# Questions on an antibody against a putative alkylmercury lyase

A cysteine, flanked by glycine and proline, sits in a loop just ahead of a helix. It marks the site on our target, a putative alkylmercury lyase from Spirochaetota, and our binder is an antibody Fv.

Target sequence: MGTMNITFLYFNGCPNSEPTLENLKTALAELNFDADLSIIEVKDPQQAASLGFLGSPSILVEGRDLETGRPPAGSAFSCRIYEIEGRRTGRLPKDYIKARLQSLAQTLG

Starting binder: VH: QVQLQQSGAELVKPGASVKLSCKASGYTLTLDYIYWVKQRPGQGLEWIGEIQKSNGDTNFNEKFKSKATLTVDKSSSTAYMQLSSLTSEDSAVYYCTRRNDDGYWGQGTLVTVSA VL: DIQMTQSPASLSVSVGETVTITCRASENISNTLAWYQQKQGKSPQLLVYAAELLEDGVPSRFSGSGSGTQYSLKINSLQSEDFGSYYCQHMGGPPWTFGGGTKLEIK

In silico complex, binder last:
């Protein structure tokens, strides 16, 4: 598999963006993935619509949302709440990101 | 740990200008905005505006657009707010804050405008 | 600009009581609401973000709820350290306006 294109999307004022970004970077390092990481601030609802931004933060892997595994459907200029192991959270844990990256890498391979 | 250290209290005359500082220390974050907030005595909080430290980009509450000027000195990691044409309505505590993962606020700077 | 209407402006309550504070946004802010606590003479402190998520270290007696334009902060079994002022703030896009505040006083 060649270099994996990863996009990190967030809006200003989201308190979980930096922790999630650090978890993503750590996950990529632990997996030894060759990745091209783009970090994009979403500044308004119009930009959110054009980017398929599902809320802050979001991670796209080769254009597919990390959580859903599919290209984004719809958009929101809002905080994103994830449901992970029955718990609601705004921050993606490192091990969740690792598992999702591995799963998507297999599907895209 | 993140710290935002603000400059000391100011006593100024109407019509003058004042420049407040907010020095950030103890972090190396890639997402970095400094917000400024006004609080008059016994009153609520008003968001003034923000500056992105990495590139100097700003956004303002329209109410404060002609009152406040925001700048940053990247080498010292210090954000500045200049308030111009001061009136008694500008007497307040001014906070800087870093609205991100830790919600940390500076200690506030009291500005008193008195003839 | 999005306006935030916060109520009540003040409350006088006893330790152990349950308190609810509300904020209404002038337009849909899609859960981009934060709640702050400010104790006398201190800077504000973040309690809740994304309408319902507690900041680390905030006691579980605090809870946030709401969606669209209507939001609430609830304090169960009020403690003596909970007295002070409370503010909502939206994050739906600049300007990031605050509600007018609620002063919570001991009865």
């Amino acid at each position: 598999m060649g270099t994996m294109n990863i996009t990190f999307l967030y809006f200003n004022g989201c308190p979980n963006s930096e922790p999630t970004l650090e978890n993503l970077k750590t996950a990529l390092a632990e997996l030894n993935f060759d990745a091209d990481l783009s970090i994009i601030e979403v500044k308004d609802p119009q930009q959110a619509a054009s980017l398929g931004f599902l809320g802050s933060p979001s991670i796209l892997v080769e254009g597919r949302d990390l959580e859903t595994g599919r290209p984004p459907a719809g958009s929101a200029f809002s905080c994103r709440i994830y449901e992970i192991e029955g718990r609601r959270t705004g921050r993606l844990p490192k091990d969740y990101i690792k598992a999702r990256l591995q799963s998507l890498a297999q599907t895209l391979g | 740990q993140v710290q935002l250290q603000q400059s000391g209290a100011e006593l100024v005359k109407p019509g003058a200008s004042v420049k407040l500082s907010c020095k950030a220390s103890g972090y190396t974050l890639t997402l970095d905005y400094i917000y400024w907030v006004k609080q008059r005595p016994g009153q609520g909080l008003e968001w003034i505006g923000e500056i992105q430290k990495s590139n100097g980009d700003t956004n303002f509450n329209e109410k404060f657009k002609s009152k406040a000027t925001l700048t940053v000195d990247k080498s010292s990691s210090t954000a500045y707010m200049q308030l111009s044409s001061l009136t008694s309505e500008d007497s307040a505590v001014y906070y800087c804050t870093r609205r991100n993962d830790d919600g940390y606020w500076g200690q506030g700077t009291l500005v008193t405008v008195s003839a | 600009d999005i306006q935030m209407t916060q109520s009540p402006a003040s409350l006088s309550v006893s330790v152990g009581e349950t308190v609810t504070i509300t904020c209404r946004a002038s337009e849909n802010i899609s859960n981009t609401l934060a709640w702050y606590q400010q104790k006398q003479g201190k800077s504000p402190q973040l309690l809740v973000y994304a309408a319902e998520l507690l900041e680390d270290g905030v006691p579980s007696r605090f809870s946030g709820s709401g969606s669209g334009t209507q939001y609430s902060l609830k304090i169960n079994s009020l403690q003596s350290e909970d007295f002070g002022s409370y503010y909502c703030q939206h994050m739906g896009g600049p300007p990031w306006t605050f509600g007018g505040g609620t002063k919570l006083e001991i009865k």

Numbering is sequential along each chain. Binder residues are marked heavy or light; all others, including that cysteine, Cys14, are the target's. Every structure and effect here is computed, not measured. Each trial is compared with the incumbent, the best design so far.

## 1. Heavy Tyr33 to Asn

Q: Heavy Tyr33, in CDR-H1, rests against the target's Asn12 and Glu41 and hydrogen-bonds to the latter. What's the likely effect of swapping it to Asn?

A: Likely a loss in binding. No reliable docking emerges. Asn can hydrogen-bond too, but probably lacks the reach and broad face of the ring.

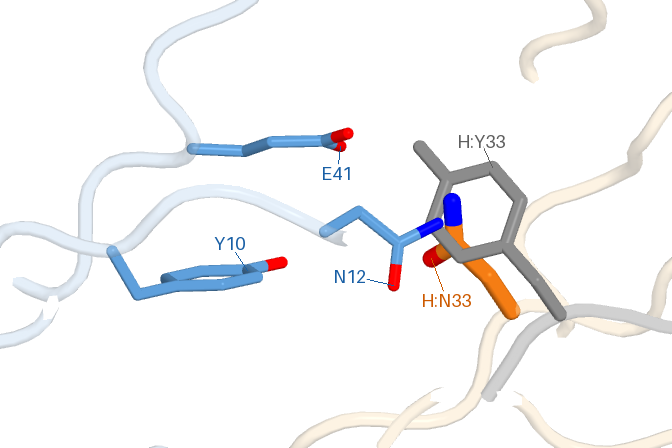
Heavy Tyr33 to Asn near target Tyr10, Asn12 and Glu41, with the old side chain gray, the new one orange and the target blue. Dashes in these pictures mark polar contacts in a single prediction; the text counts only contacts that most of the models share.

## 2. Heavy Leu29 to Ile

Q: Heavy Leu29, in CDR-H1, leans on Glu18 of the target's helix. True or false: swapping it to Ile is predicted to favor binding.

A: False; predicted binding is about the same, and the incumbent stays. Heavy Ile29 has no lasting contact, but heavy Thr28 gains a hydrogen bond to Glu22, heavy Leu31 meets Leu21, and light Asn31 meets Cys79. These gains may offset the loss.

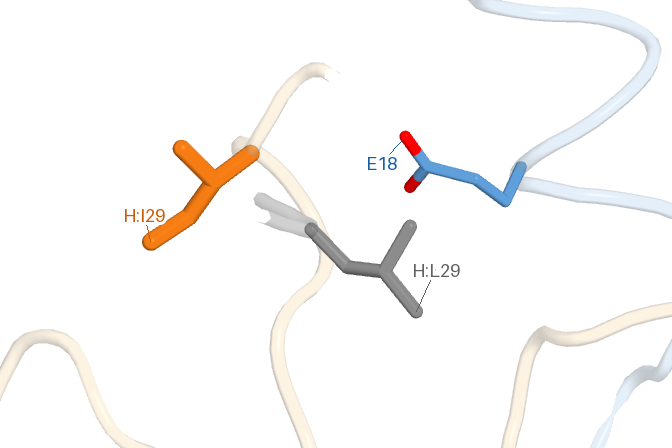
Heavy Leu29 to Ile beside target Glu18.

## 3. Heavy Thr30 to Lys, light Leu53 to Arg

Q: Heavy Thr30, in CDR-H1, grazes the target's Glu18, while light Leu53, in CDR-L2, brushes Ile81, Arg88 and Gly90. Do swaps to Lys and Arg, respectively, favor or disfavor predicted binding?

A: They strongly disfavor it, leaving the binder's placement uncertain. A positive charge near the target's Arg88 could be repelled, but neither swap can be blamed individually.

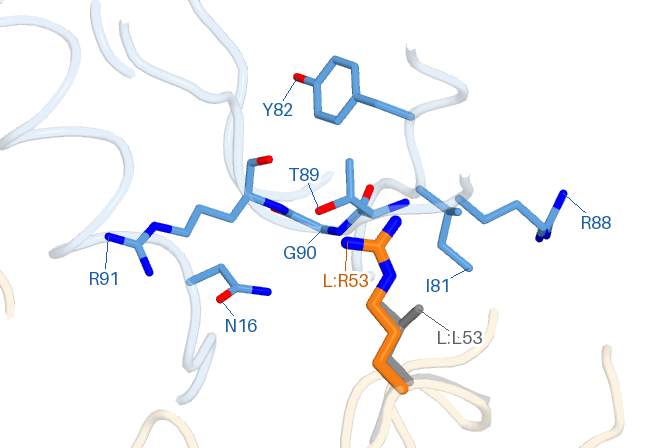
Light Leu53 to Arg, laid onto the earlier design's pose, near target Ile81, Arg88, Thr89 and Gly90.

## 4. Heavy Tyr33 to Leu

Q: Consider again heavy Tyr33, which contacts Asn12 and hydrogen-bonds to Glu41. Is a swap to Leu expected to strengthen or weaken the complex?

A: Weaken it, and no dependable arrangement is found. Neither polar Asn nor hydrophobic Leu substitutes, suggesting that this spot needs tyrosine's combination of ring and far-reaching hydroxyl.

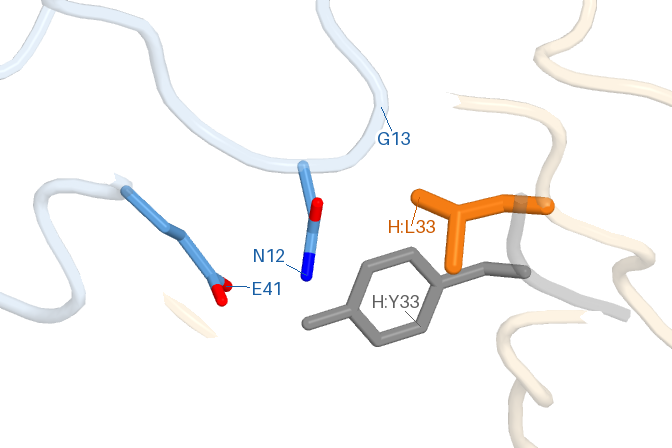
Heavy Tyr33 to Leu near target Asn12, Gly13 and Glu41.

## 5. Light Met91 to Phe

Q: Light Met91, in CDR-L3, lies against the target's Phe11. May I ask whether swapping it to Phe is bad news for predicted binding?

A: No, it's very good news, and this becomes the incumbent. The ring keeps Phe11 and adds Gly13, Cys14, Pro15 and Cys79. A rigid, flat side chain plausibly covers these largely nonpolar loops better than flexible Met. Elsewhere, heavy Thr30 gains a backbone hydrogen bond to Glu18, contact with Leu21 and a hydrogen bond to Lys25.

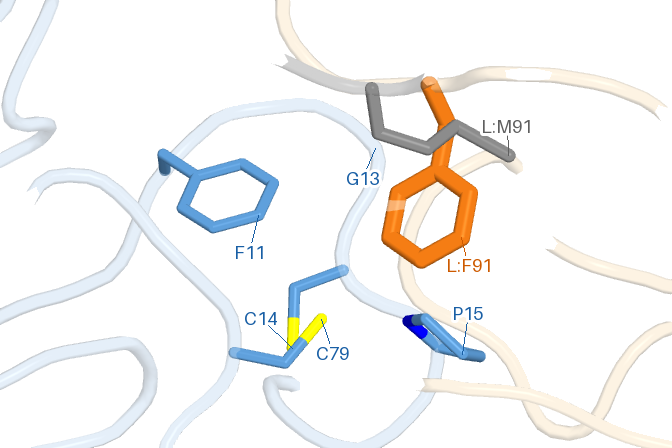
Light Met91 to Phe with target Phe11, Gly13, Cys14, Pro15 and Cys79.

## 6. Light Leu53 to Phe

Q: In the new incumbent, light Leu53 nestles against the target's Ile81, Arg88 and Thr89. What's the likely effect of swapping it to Phe?

A: Likely a large loss in binding, with no trustworthy docking. Phe is still hydrophobic, so shape may be the issue: the ring may not fit where leucine does.

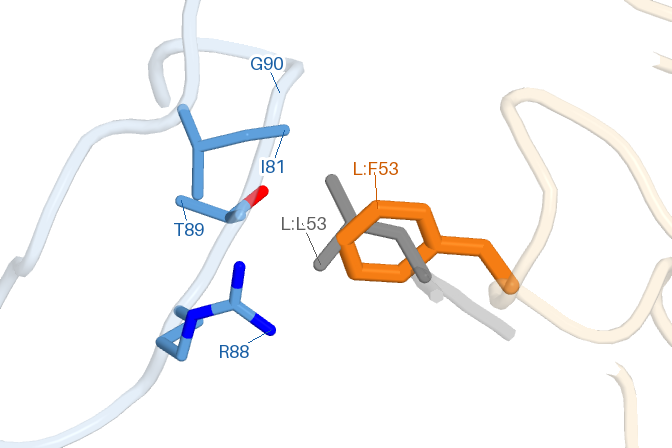
Light Leu53 to Phe near target Ile81, Arg88, Thr89 and Gly90.

## 7. Heavy Leu31 to Tyr

Q: Heavy Leu31, in CDR-H1, sits among the target's Tyr10, Ser17, Glu18 and Leu21, its backbone hydrogen-bonded to Glu18. True or false: a swap to Tyr is predicted to favor binding.

A: False; it is predicted to disfavor binding. Heavy Tyr31 touches and hydrogen-bonds to Glu18 alone. Heavy Thr30 trades its helix contacts for Tyr10 and Ser17, and heavy Leu29 meets Ile39. The ring seems too large for this niche between strand and helix, displacing the loop.

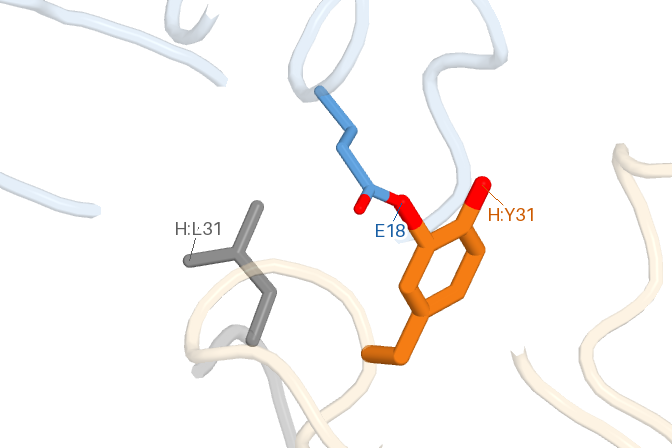
Heavy Leu31 to Tyr beside target Glu18, with the old binder laid onto the new pose.

## 8. Light Ala50 to Leu

Q: Light Ala50, in CDR-L2, touches the target's Cys79 and Ile81. Does swapping it to Leu favor or disfavor predicted binding?

A: It strongly disfavors it, and the binder has no convincing placement. A methyl group already reaches the target here, so anything much larger probably pushes the surfaces apart.

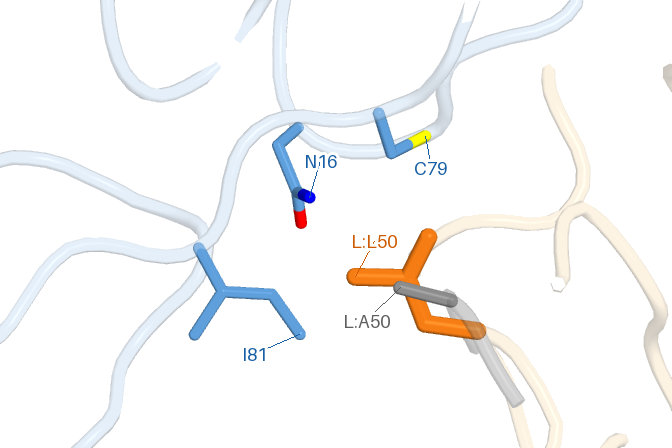
Light Ala50 to Leu near target Asn16, Cys79 and Ile81.

## 9. Light Asn31 to Gly, light Leu53 to Ile

Q: Light Asn31, in CDR-L1, touches the target's Cys79 and hydrogen-bonds to its backbone; light Leu53 meets Ile81, Arg88 and Thr89. Are swaps to Gly and Ile, respectively, expected to strengthen or weaken the complex?

A: Weaken it greatly. Light Gly31 has no stable contact, and light Ile53 misses Thr89. Light Glu52 also leaves Ile81, and heavy Asn100 loses hydrogen bonds to Gly13 and Glu18. The missing amide, the altered branching or both could be responsible.

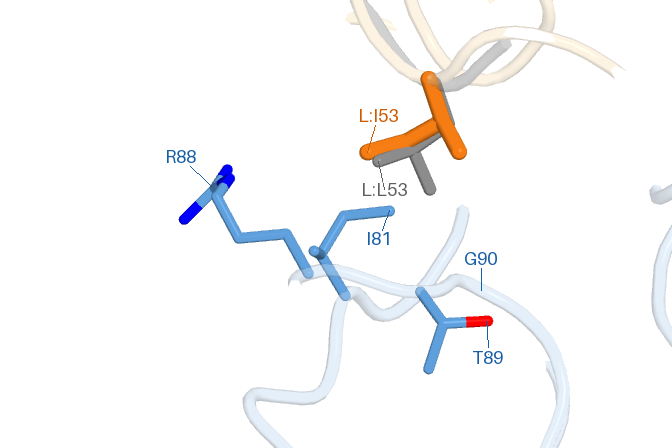
Light Leu53 to Ile near target Ile81, Arg88, Thr89 and Gly90.

## 10. Heavy Thr30 to Lys, heavy Asn100 to Phe

Q: Heavy Thr30 holds the target's Glu18, Leu21 and Lys25. Heavy Asn100, in CDR-H3, hydrogen-bonds to the backbones of Gly13, Cys14 and Glu18. Would swaps to Lys and Phe, respectively, be bad news for predicted binding?

A: Yes, they're bad news. Heavy Lys30 drifts out of contact and heavy Phe100 only skims Pro15. Heavy Arg98 gains a salt bridge to Glu18, but heavy Asp102 loses one to Arg91, among other shifts. Either swap could be costly: Lys may be repelled by Lys25, and Phe's side chain cannot replace an amide's hydrogen bonds.

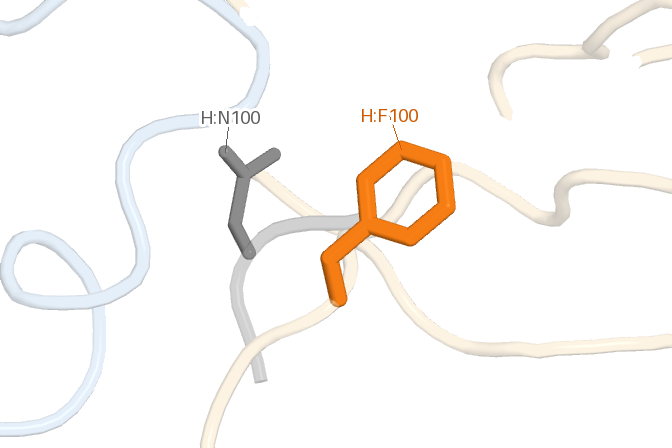
Heavy Asn100 to Phe, with the old binder laid onto the new pose and no target residue near enough to draw.

## 11. Heavy Tyr27 to Phe, light Leu53 to Gln

Q: Heavy Tyr27, in CDR-H1, has no persistent target contact, while light Leu53 rests on Ile81, Arg88 and Thr89. What's the likely effect of swaps to Phe and Gln, respectively?

A: Likely a large loss in binding, with the docking unresolved. Polar Gln may suit Ile81 poorly, and every replacement of light Leu53 so far accompanies a steep drop, though this pair alone cannot assign blame.

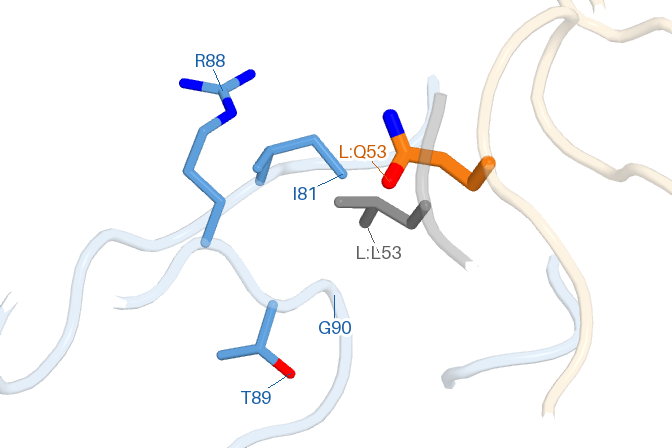
Light Leu53 to Gln near target Ile81, Arg88, Thr89 and Gly90.

## 12. Heavy Thr30 to Ser, light Gly92 to Leu

Q: Heavy Thr30 contacts the target's Glu18, Leu21 and Lys25; light Gly92, in CDR-L3, just reaches Phe77. True or false: swaps to Ser and Leu, respectively, are predicted to favor binding.

A: False; they are predicted to disfavor it. Heavy Ser30 keeps only the backbone bond to Glu18, and light Leu92 still merely brushes Phe77. Light Phe91 loses Phe11 and Cys14, and heavy Asn100 its bond to Glu18. Threonine's methyl may be missed, or the added leucine may disturb CDR-L3.

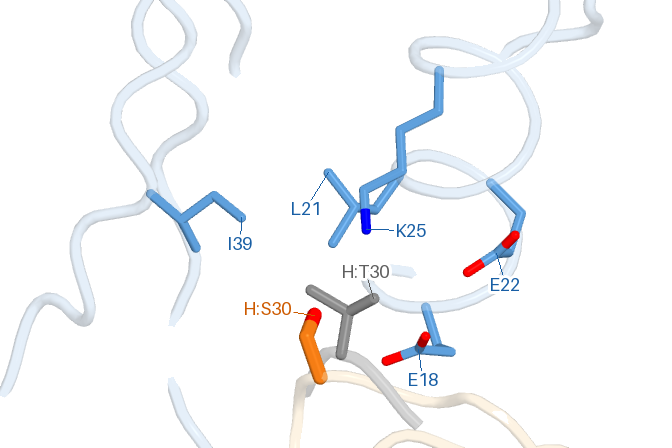
Heavy Thr30 to Ser near target Glu18, Leu21, Glu22 and Lys25.

## 13. Heavy Leu31 to Ile, heavy Arg99 to Pro

Q: Heavy Leu31 lies among the target's Tyr10, Ser17, Glu18 and Leu21. Heavy Arg99, in CDR-H3, lightly touches the stretch from Asn12 to Pro15. Do swaps to Ile and Pro, respectively, favor or disfavor predicted binding?

A: They strongly favor it, and both enter the incumbent. Heavy Ile31 keeps Tyr10, Ser17, Leu21 and the backbone bond to Glu18, while heavy Pro99 remains in faint contact. Heavy Tyr35 gains contact and a hydrogen bond with Asn12; light Phe91 loses Gly13. These modest changes hardly explain the gain. Proline may stiffen CDR-H3, or Ile may fit better, but neither is tested alone.

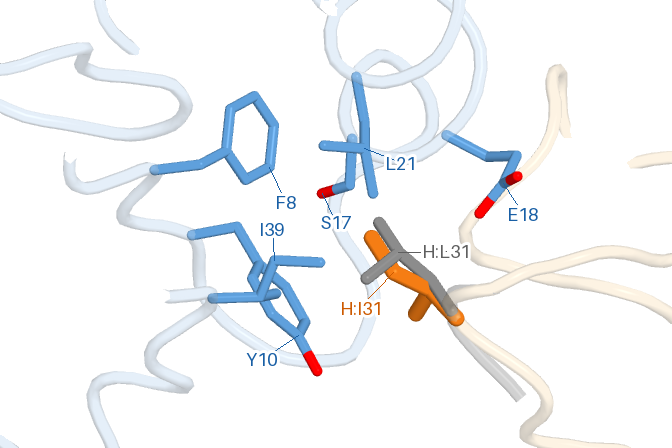
Heavy Leu31 to Ile among target Tyr10, Ser17, Glu18 and Leu21.

## 14. Heavy Tyr27 to Phe

Q: Heavy Tyr27 now grazes the target's Glu22. Is swapping it to Phe expected to strengthen or weaken the complex?

A: Neither, and the incumbent stays. Heavy Phe27 holds no regular contact, so the hydroxyl seems dispensable. This points to light Gln53 as the trouble in trial 11, although the incumbent has since changed.

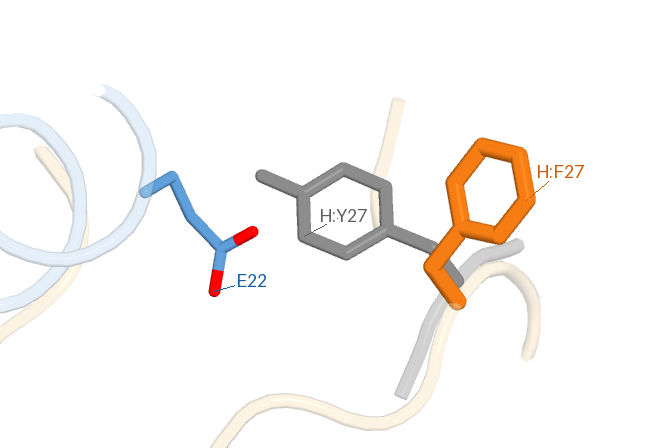
Heavy Tyr27 to Phe beside target Glu22.

## 15. Light Thr32 to Met

Q: Light Thr32, in CDR-L1, touches the target's Phe11. Might a swap to Met be bad news for predicted binding?

A: No, it's good news, and the swap is kept. Light Met32 retains Phe11 and adds Phe77, Ser78 and Cys79, while light Phe91 regains Gly13 and gives up Pro15 and Cys79. A long, pliable, nonpolar side chain probably suits this patch of rings and sulfur.

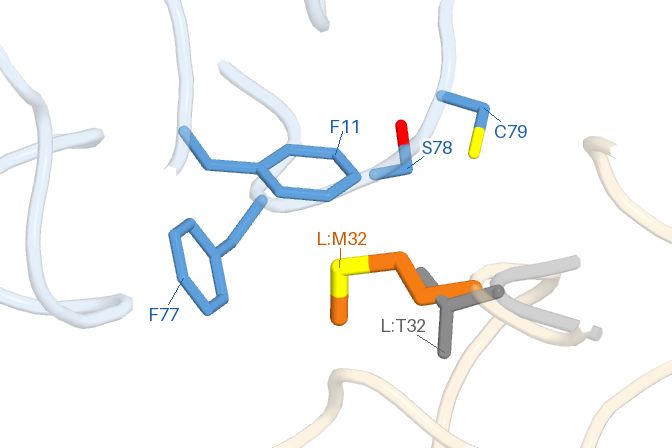
Light Thr32 to Met with target Phe11, Phe77, Ser78 and Cys79.

## What this target wants

The best design carries light Met91 to Phe, light Thr32 to Met, heavy Leu31 to Ile and heavy Arg99 to Pro. It is predicted to bind far better than the start, with a confidently modelled interface.

Final binder: VH: QVQLQQSGAELVKPGASVKLSCKASGYTLTIDYIYWVKQRPGQGLEWIGEIQKSNGDTNFNEKFKSKATLTVDKSSSTAYMQLSSLTSEDSAVYYCTRPNDDGYWGQGTLVTVSA VL: DIQMTQSPASLSVSVGETVTITCRASENISNMLAWYQQKQGKSPQLLVYAAELLEDGVPSRFSGSGSGTQYSLKINSLQSEDFGSYYCQHFGGPPWTFGGGTKLEIK

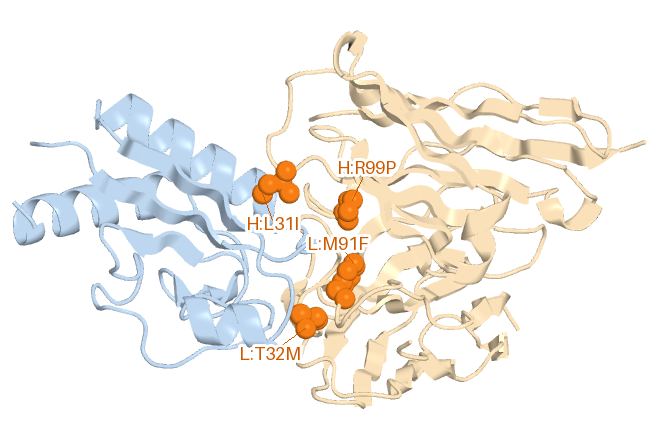
The whole final complex, with the target pale blue, the binder pale orange and side chains that differ from the start as orange spheres.

The predictions favor nonpolar cover around the target's Phe11 and Cys79: a ring at light 91 and a flexible chain at light 32. Near Ile81, they favor a small residue at light 50 and leucine at light 53. Along the helix, they favor Thr at heavy 30 and a branched aliphatic residue at heavy 31, with Ile there supported only alongside heavy Pro99.

The modelled polar anchors are heavy Tyr33 to Glu41, heavy Tyr35 and heavy Glu50 to Asn12, and the amides of heavy Asn100 and light Asn31 to the target's backbone. Salt bridges join heavy Asp102 to Arg91 and light Glu52 to Arg88.

Heavy 27 and 29 appear to tolerate conservative swaps. The predictions argue against extra bulk at heavy 31, light 50 or light 53, against replacing heavy Tyr33 and, less firmly because those swaps come in pairs, against giving up heavy Thr30 or either amide.